An arginine stands in the loop between two helices of this target, a long side chain carrying a positive charge, and it gives the site its most distinctive feature. Around it lie greasy and aromatic side chains, a histidine, and further charges of both signs. A binder here has to cover grease and answer charge at once.

The target is a YpoC-like domain-containing protein from Bacillus, and the binder is a minibinder of 82 residues. All the structures and binding outcomes described here were computed; none was measured in an experiment.

Target sequence: MDSNRGVPGELNNPFFLTTEAGISEERKGNEMQIFPLFYYDWAFYSNIEALKPWEDPAQYVPLLFAEWKRLKDGLVQLFENRNPGSAEMPMKKGIGLFVEGLFWTNGQPAVVSSLDHAENLAIKPVNLRERLEFIMNRPTLYHSFIQLSELMTELEKAFMKQMMLRKKRDVK
Starting binder sequence: MMTKKEKLEKKFEDFEEFLVDVFEELGGDIDEDLEDAIELFAYFMKDDIENANDPDELNFLGRPLRRYIRILIRLIRRRRRR

A model of the two together, with the target as the first chain:
């Protein structure tokens, strides 16, 4: 039904374009759908009216972290069962959640056409380009799962710090 | 002369020997979750090294190896001070 025809240049990355087949209806009110990845970013670049989660990251970024926790639990089981071949889809989903959360924490929609865009962000884990490039090139390695888990933890800490600083400005 | 991959493979082999020695010396005093994590890491590390394509990937694989070596050294030093 939906096709990749008309994918905005900002979201044109083959790594993510082949991962998502899960389709959910947009929920009523301000409920955000987690999948397909980059749906709200896509709507923004396509000039389609939709939720803009990066304008209120305190409300929406935690939902991405919650979904990562569910994916992480499944990935732990896959590796504990010596089944790394099944890790590709959950790892691609997890990497997408990390990238979306990264850009939204920085107050902007995701740009994934090049890793240079992520490397230029003000709020990001250290050595981001090198680490993200490795896990995208080798998503089913056990070490890539460990690296993604560390990136997510670092992002969540940076997110919490940023949200605390924004609350201080808003109260003054 | 050894390549970067061969150097990492040798370091991993030394780690495996050290790991056996540490597990024998500590017995059941190792936290079970840490022991499981180290065993899982060791299980996959051999294949990950063999499948590495370039020096940057070898550098990334070397980081957790060095981290676990340091953890094991600290555990042994703590035990030997008893």
């Amino acid at each position: 039904m939906d096709s990749n025809r008309g994918v905005p240049g900002e979201l044109n990355n083959p790594f993510f374009l082949t991962t998502e087949a899960g389709i959910s209806e947009e929920r009523k009110g301000n409920e955000m759908q987690i999948f397909p990845l980059f749906y709200y970013d896509w709507a923004f670049y396509s000039n389609i009216e939709a939720l803009k989660p990066w304008e209120d990251p305190a409300q929406y970024v935690p939902l991405l972290f919650a979904e990562w926790k569910r994916l992480k639990d499944g990935l732990v089981q896959l590796f504990e069962n010596r089944n790394p071949g099944s890790a590709e889809m959950p790892m691609k989903k997890g990497i997408g959640l990390f990238v979306e959360g990264l850009f939204w924490t920085n107050g902007q929609p995701a740009v994934v056409s090049s890793l240079d865009h992520a490397e230029n962000l003000a709020i990001k884990p250290v050595n981001l380009r090198e680490r993200l490039e490795f896990i995208m090139n080798r998503p089913t390695l056990y070490h890539s799962f460990i690296q993604l888990s560390e990136l997510m933890t670092e992002l969540e800490k940076a997110f919490m710090k940023q949200m605390m600083l924004r609350k201080k400005r808003d109260v003054k | 002369m050894m390549t970067k991959k061969e150097k990492l493979e040798k370091k991993f082999e030394d780690f495996e020997e050290f790991l056996v020695d540490v597990f024998e010396e500590l017995g059941g005093d190792i936290d079970e979750d840490l022991e499981d994590a180290i065993e899982l890491f060791a299980y996959f590390m051999k294949d990950d090294i063999e499948n590495a394509n370039d020096p940057d990937e070898l550098n990334f694989l070397g980081r957790p190896l060095r981290r676990y070596i340091r953890i094991l050294i600290r555990l042994i030093r703590r035990r030997r001070r008893r």

The arginine is R138 of the target. Near it in the loop is L141, and Y142 and H143 begin the helix that follows. F134 and N137 are on the helix before it, with E130 and R131 further back. A separate patch is formed by F79, E80, R82 and P84. The starting binder met this surface with its second and third helices. From helix 2, L40, Y43 and F44 faced the F79 to P84 patch, and D48 packed against L141. From helix 3, F60 lay among E130, R131, F134 and Q147, while E57 formed a salt bridge with R138. In each trial, edits were made to the incumbent, the best design so far, and were kept only if the prediction improved. Readers may like to pause at each edit and guess.

Trial 1 made two edits, L40E on helix 2 and F60S on helix 3. Predicted binding was weaker, and the starting design remained the incumbent. L40 had packed on the target's E80, R82 and Y142, and F60 on E130, R131, F134 and Q147. The model gave no reliable placement for the new side chains. Both edits put a polar group where a greasy one had been packed, which probably hurt, though the trial could not say which edit mattered more.

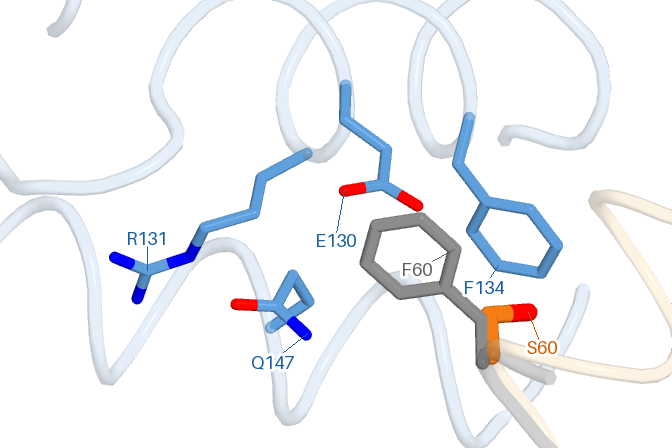
Binder edit F60S near target residues E130, R131, F134 and Q147, with the old side chain in gray, the new one in orange and the target's residues in blue, the variant being laid onto the earlier pose. Each close-up shows one of several predicted models, with close polar atoms joined by dashes; only those that persist from model to model count as bonds in the text.

Trial 2 made one edit, F41L, on helix 2. The variant came out behind in the prediction, so the incumbent stayed. F41 had made only marginal contact with the target's Y142, and L41 could not be placed with confidence. Leucine is smaller than phenylalanine and has no aromatic ring, so lost aromatic surface may be the cause, but such a light contact is thin evidence.

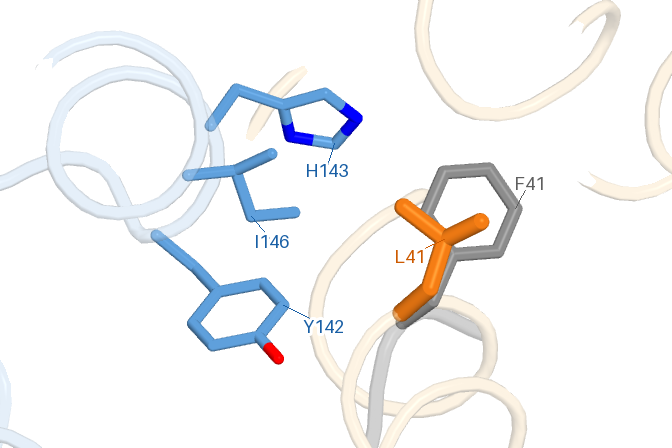
Binder edit F41L, shown with target residues Y142, H143 and I146.

Trial 3 tested M45G, also on helix 2. It was predicted to bind more weakly and was not kept. M45 had no lasting contact with the target in the incumbent, and the position of G45 was uncertain, so the contacts do not explain the result. One possibility lies within the binder itself: glycine is the most flexible residue and tends to loosen a helix.

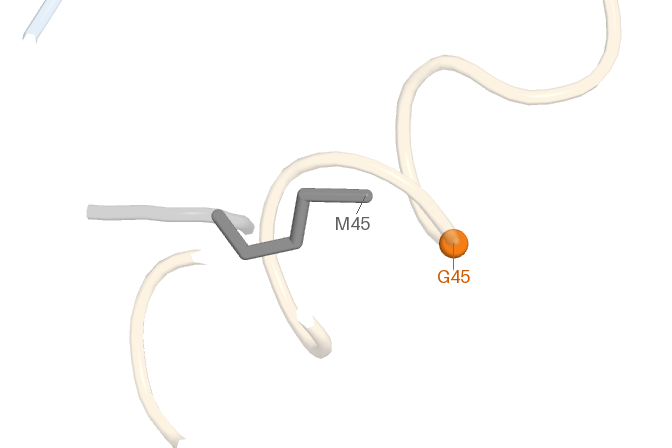
Binder edit M45G, laid onto the earlier pose, with no target residue close enough to be drawn.

Trial 4 paired F44Y on helix 2 with P64I on helix 3. Predicted binding was stronger, and both edits were carried forward in a new incumbent. F44 had packed on the target's F79, R82, P84 and Y142. Y44 still packed on F79 and Y142, and its side chain gained a hydrogen bond to the backbone of F79. I64 packed on H143 just as P64 had. Elsewhere, the backbone of M45 now hydrogen-bonded to H143, and L61 packed on F134. Tyrosine keeps the aromatic ring and adds a polar hydroxyl, which plausibly helped, but the two edits share the credit.

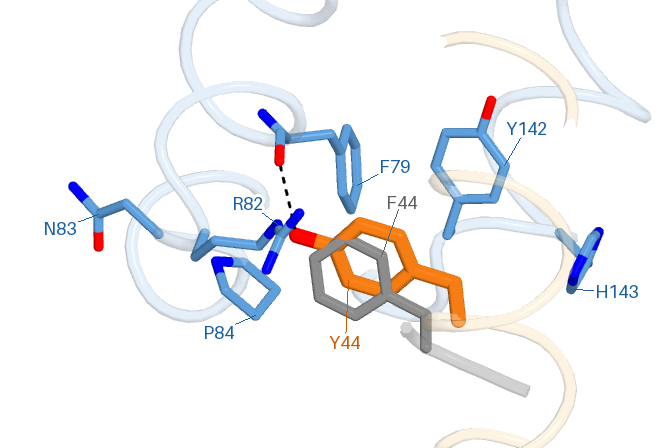
Binder edit F44Y, shown with target residues F79, R82, N83, P84, Y142 and H143.

Trial 5 combined E57F and R63Y, both on helix 3. The variant was predicted to bind far more weakly, and the incumbent stood. E57 had packed on the target's F134 and R138 and formed a salt bridge with R138; R63 had formed one with E130. F57 kept the packing and added L141, while Y63 held no lasting contact. On helix 2, M45 lost its backbone hydrogen bond to H143, and D48 exchanged its packing on L141 and its bond to the backbone of H143 for a different hydrogen bond to H143. The loss of two charge pairs is the likeliest reason, with the blame undivided.

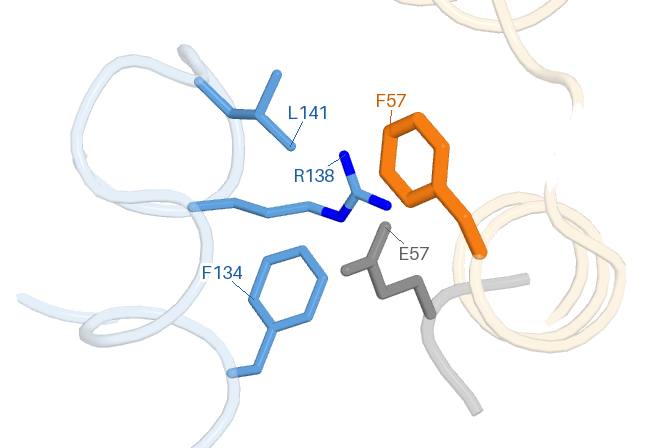
Binder edit E57F, shown with target residues F134, R138 and L141.

Trial 6 changed two positions near the end of helix 2, D48Q and N51Q. Predicted binding was much weaker, and neither edit was kept. D48 had packed on the target's L141 and H143, with its side chain hydrogen-bonded to the backbone of H143. N51 had used its own backbone to hydrogen-bond to R138. Neither glutamine could be placed reliably. Glutamine is neutral where aspartate is negative, so the missing charge at position 48 may have mattered, though the trial did not separate the two edits.

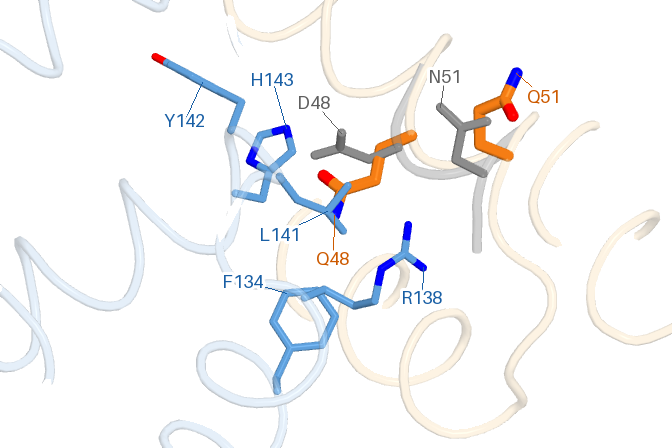
Binder edits D48Q and N51Q, laid onto the earlier pose, with target residues F134, R138, L141, Y142 and H143.

Trial 7 joined L40M on helix 2 to N53L in the loop between helices 2 and 3. It came out behind in the prediction, leaving the incumbent in place. In the incumbent, L40 packed on the target's Y142; M40 packed on F79 and E80 as well. N53 had only grazed R138, whereas L53 packed on it. Against these gains, L61 lost its packing on H143. More contact did not bring stronger predicted binding here, and the contacts give no clear reason why.

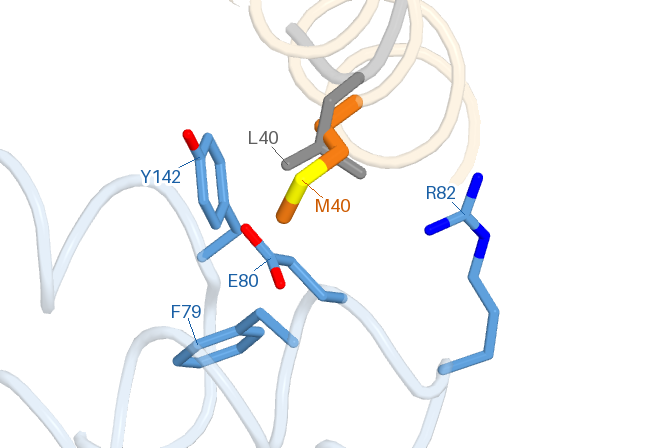
Binder edit L40M, shown with target residues F79, E80, R82 and Y142.

Trial 8 returned to the same helix 2 position with L40H alone. The variant was predicted to bind far more weakly and was dropped. L40 had packed on the target's Y142, while H40 had no dependable placement. Histidine is more polar than leucine, which probably suited this greasy contact poorly. Because the edit was made alone, the large loss belongs to it.

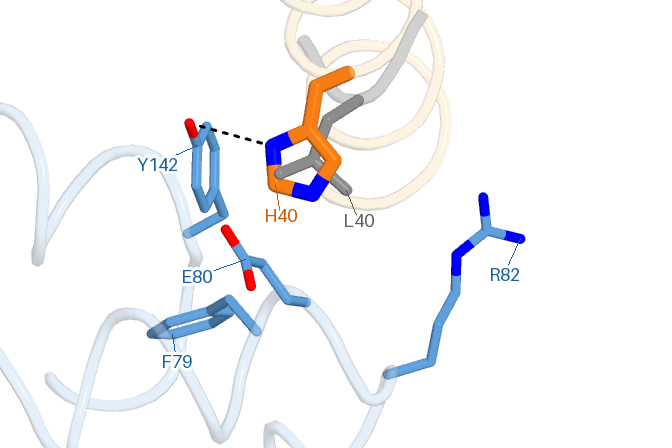
Binder edit L40H, shown with target residues F79, E80, R82 and Y142.

Trial 9 made the edits Y43F on helix 2 and R63L on helix 3. Predicted binding was weaker, and the incumbent was unchanged. F43 packed on the target's R82 as Y43 had. At position 63 the salt bridge with E130 disappeared, and L63 found no lasting contact in its place. Leucine has no charge to offer a glutamate, so that loss is the more visible explanation, but the missing tyrosine hydroxyl could also have contributed.

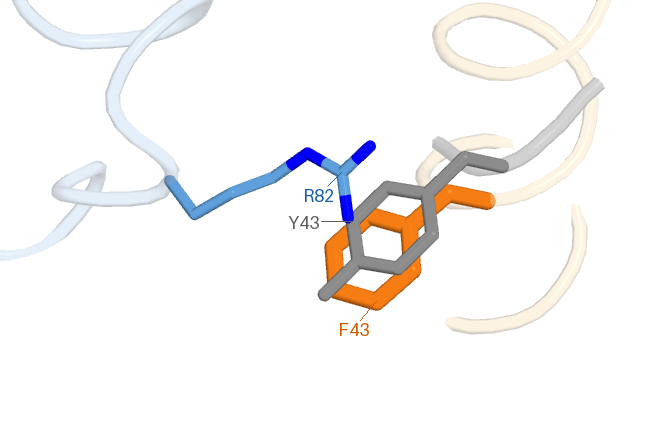
Binder edit Y43F, shown with target residue R82.

Trial 10 made a single edit in the loop, N53R. The variant came out ahead in the prediction and became the incumbent, carrying N53R forward. N53 had scarcely met the target's R138, but R53 packed on it, even though this brought two positive charges close together. The longer side chain offers more surface for packing, and that may have outweighed the repulsion.

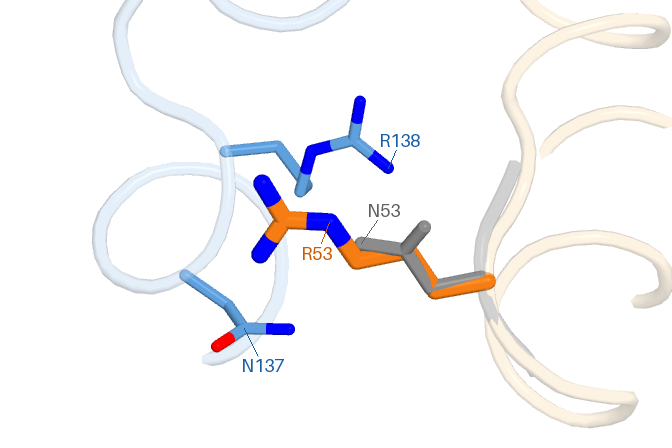
Binder edit N53R, shown with target residues N137 and R138.

Trial 11 placed two glutamates on helix 2, D48E and N51E. It was predicted to bind more tightly, and both edits joined the incumbent. D48 had packed on the target's L141 and H143 and hydrogen-bonded to the backbone of H143. E48 packed on L141 and Y142, and its side chain hydrogen-bonded to the backbone of both Y142 and H143, with a further hydrogen bond to H143. N51 gave up its backbone hydrogen bond to R138, and E51 made only slight contact there. Glutamate keeps aspartate's charge on a longer side chain, which may explain the added bonds at 48, but E51's share remains unknown.

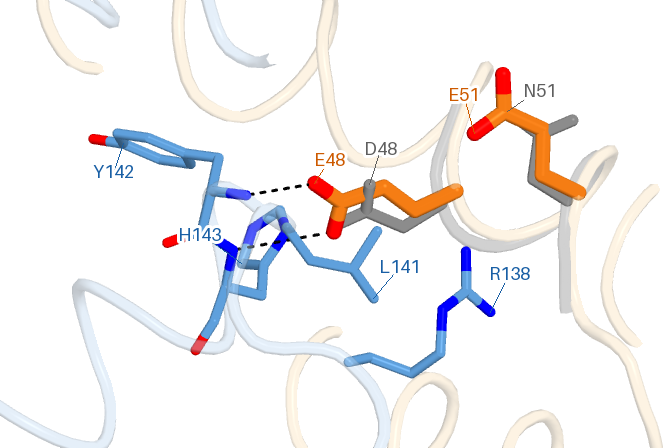
Binder edits D48E and N51E, shown with target residues R138, L141, Y142 and H143.

Trial 12 tried L61M on helix 3. Predicted binding was weaker, and L61 was retained. Both the old leucine and the new methionine packed on the target's F134, so the listed contacts do not account for the drop. Methionine is longer and more flexible than leucine, and a looser fit is possible, but that is only a guess.

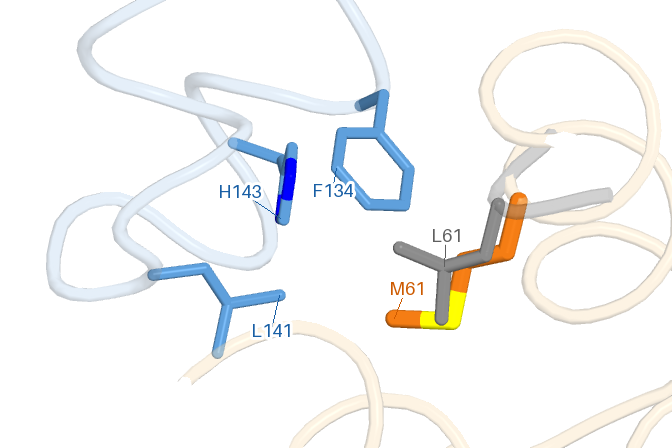
Binder edit L61M, shown with target residues F134, L141 and H143.

Trial 13 added two negative charges to helix 2 with A37E and Y43E. The variant was predicted to bind much more weakly, and the incumbent held. Position 37 had no lasting target contact before or after. At position 43, packing on the target's R82 gave way to a salt bridge with it, an apparently sensible exchange. Meanwhile L61 lost its packing on F134. The loss of tyrosine's broad aromatic ring may have cost more than the new charge pair returned, though A37E could have played a part.

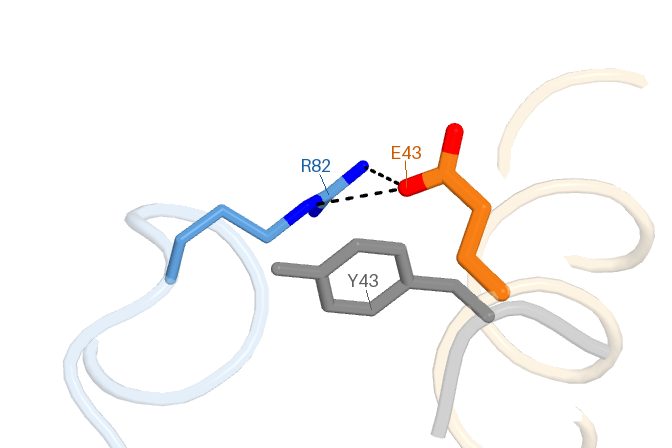
Binder edit Y43E, shown with target residue R82.

Trial 14 made one edit on helix 3, E57L. Predicted binding was far weaker, and E57 stayed. L57 still packed on the target's F134 and R138, but the salt bridge with R138 was gone. The binder's D54 formed a new one with R138, while R53 lost its contact with that residue and E48 lost its hydrogen bond to the backbone of H143. Leucine cannot pair with a positive charge, and this is the likely root of the loss, which here belongs to a single edit.

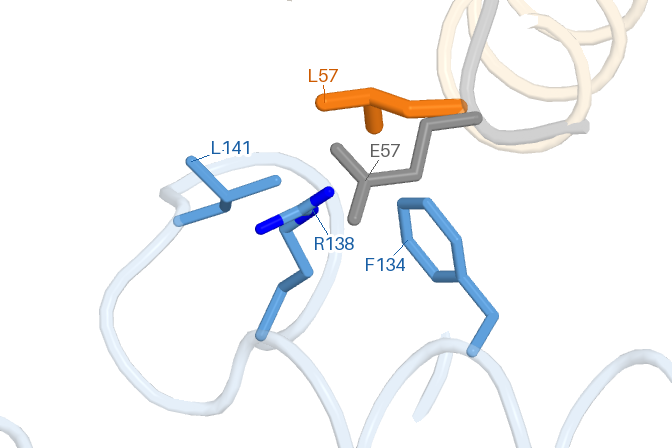
Binder edit E57L, shown with target residues F134, R138 and L141.

Trial 15 combined E57Q and I64K, both on helix 3. The variant came out far behind in the prediction, and neither edit was kept. E57 had its packing and salt bridge at the target's R138, and I64 packed on H143; neither replacement could be placed with confidence. Glutamine resembles glutamate in size but lacks its charge, which fits the result for E57L, although I64K may also have done harm.

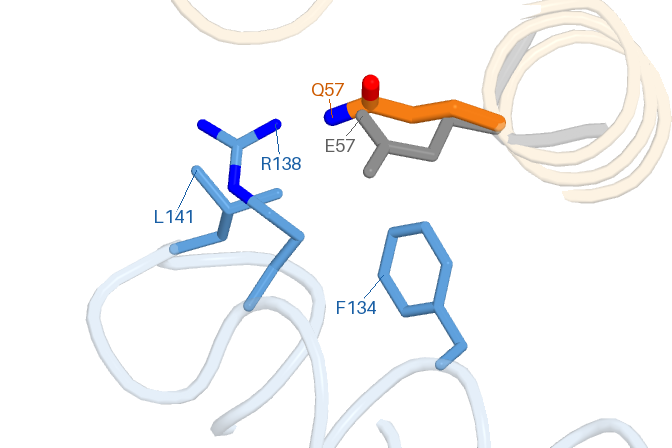
Binder edit E57Q, laid onto the earlier pose, with target residues F134, R138 and L141.

Trial 16 tested the loop again with R53S. It was predicted to bind more weakly, so R53 remained. The arginine's packing on the target's R138 vanished, and S53 made no lasting contact. E48 also lost its packing on Y142 and its hydrogen bond to the backbone of H143. Serine is probably too short to replace the surface that arginine supplied.

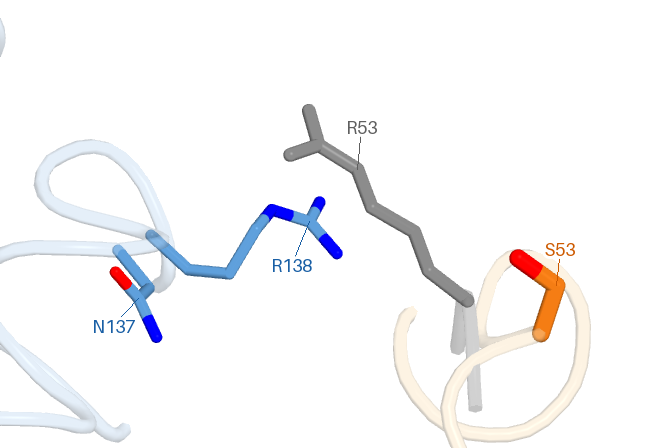
Binder edit R53S, shown with target residues N137 and R138.

Trial 17 paired Y43E on helix 2 with L61M on helix 3. Predicted binding was much weaker, and the incumbent was kept. Y43 had packed on the target's R82 and L61 on F134, but the model settled on no trustworthy position for either new side chain. L61M alone had brought a smaller loss, so replacing the aromatic ring at 43 with a charge probably added to the damage.

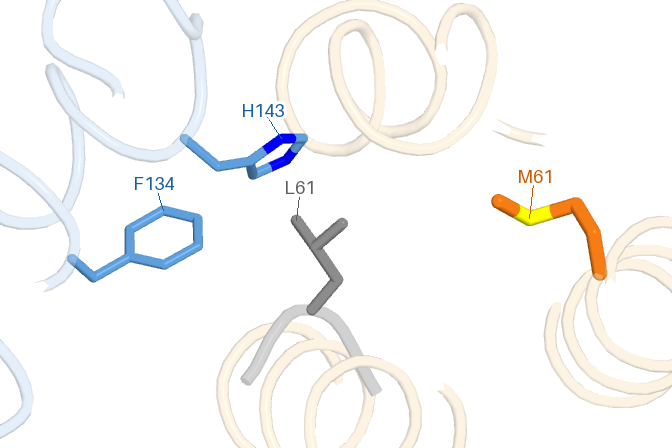
Binder edit L61M, laid onto the earlier pose, with target residues F134 and H143.

The overall best was the incumbent set in trial 11. It differed from the starting design by F44Y, D48E, N51E, N53R and P64I, and its predicted binding was far stronger.

Best binder sequence: MMTKKEKLEKKFEDFEEFLVDVFEELGGDIDEDLEDAIELFAYYMKDEIEEARDPDELNFLGRILRRYIRILIRLIRRRRRR

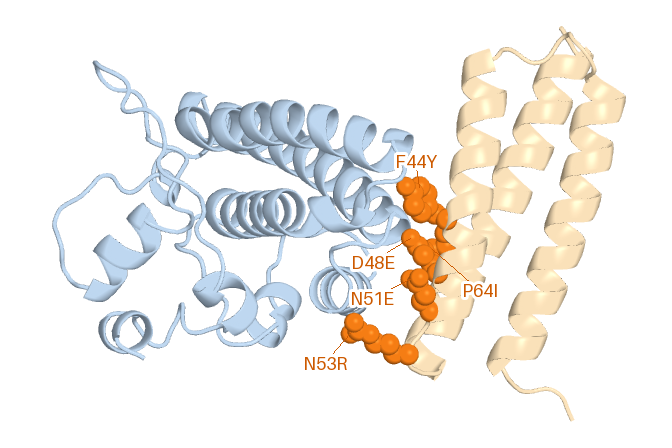
The whole final complex, with the target in pale blue, the binder in pale orange and the side chains that differ from the start as orange spheres.

What did this target want from a binder? Around R138, the predictions favored a negative charge at position 57: leucine alone was far worse, and phenylalanine and glutamine also failed, each alongside another edit. At 53 they favored arginine, whose length allowed packing on R138 despite the like charge; serine fell behind, as did leucine in a pair. At 48, near L141, Y142 and H143, a glutamate able to both pack and hydrogen-bond belonged to the best design, though it arrived together with E51.

On the greasy side, the predictions favored leucine at 40, where histidine was far worse and glutamate and methionine lost in pairs. They favored an aromatic residue at 41 over leucine, and leucine over methionine at 61. Tyrosine at 44 and isoleucine at 64, beside F79 and H143 respectively, came in together and share their credit. Tyrosine at 43, against R82, was never beaten, but every alternative was tried with a second edit. The same caution applies to F60 among E130, R131, F134 and Q147, and to R63, which paired with E130.

The edits to avoid, on these predictions, were those that removed the charge facing R138, put polar groups into the greasy contacts at 40, or placed glycine at 45 in helix 2. A new contact was also no guarantee: the salt bridge gained by E43 and the wider packing of M40 both appeared in variants predicted to bind more weakly.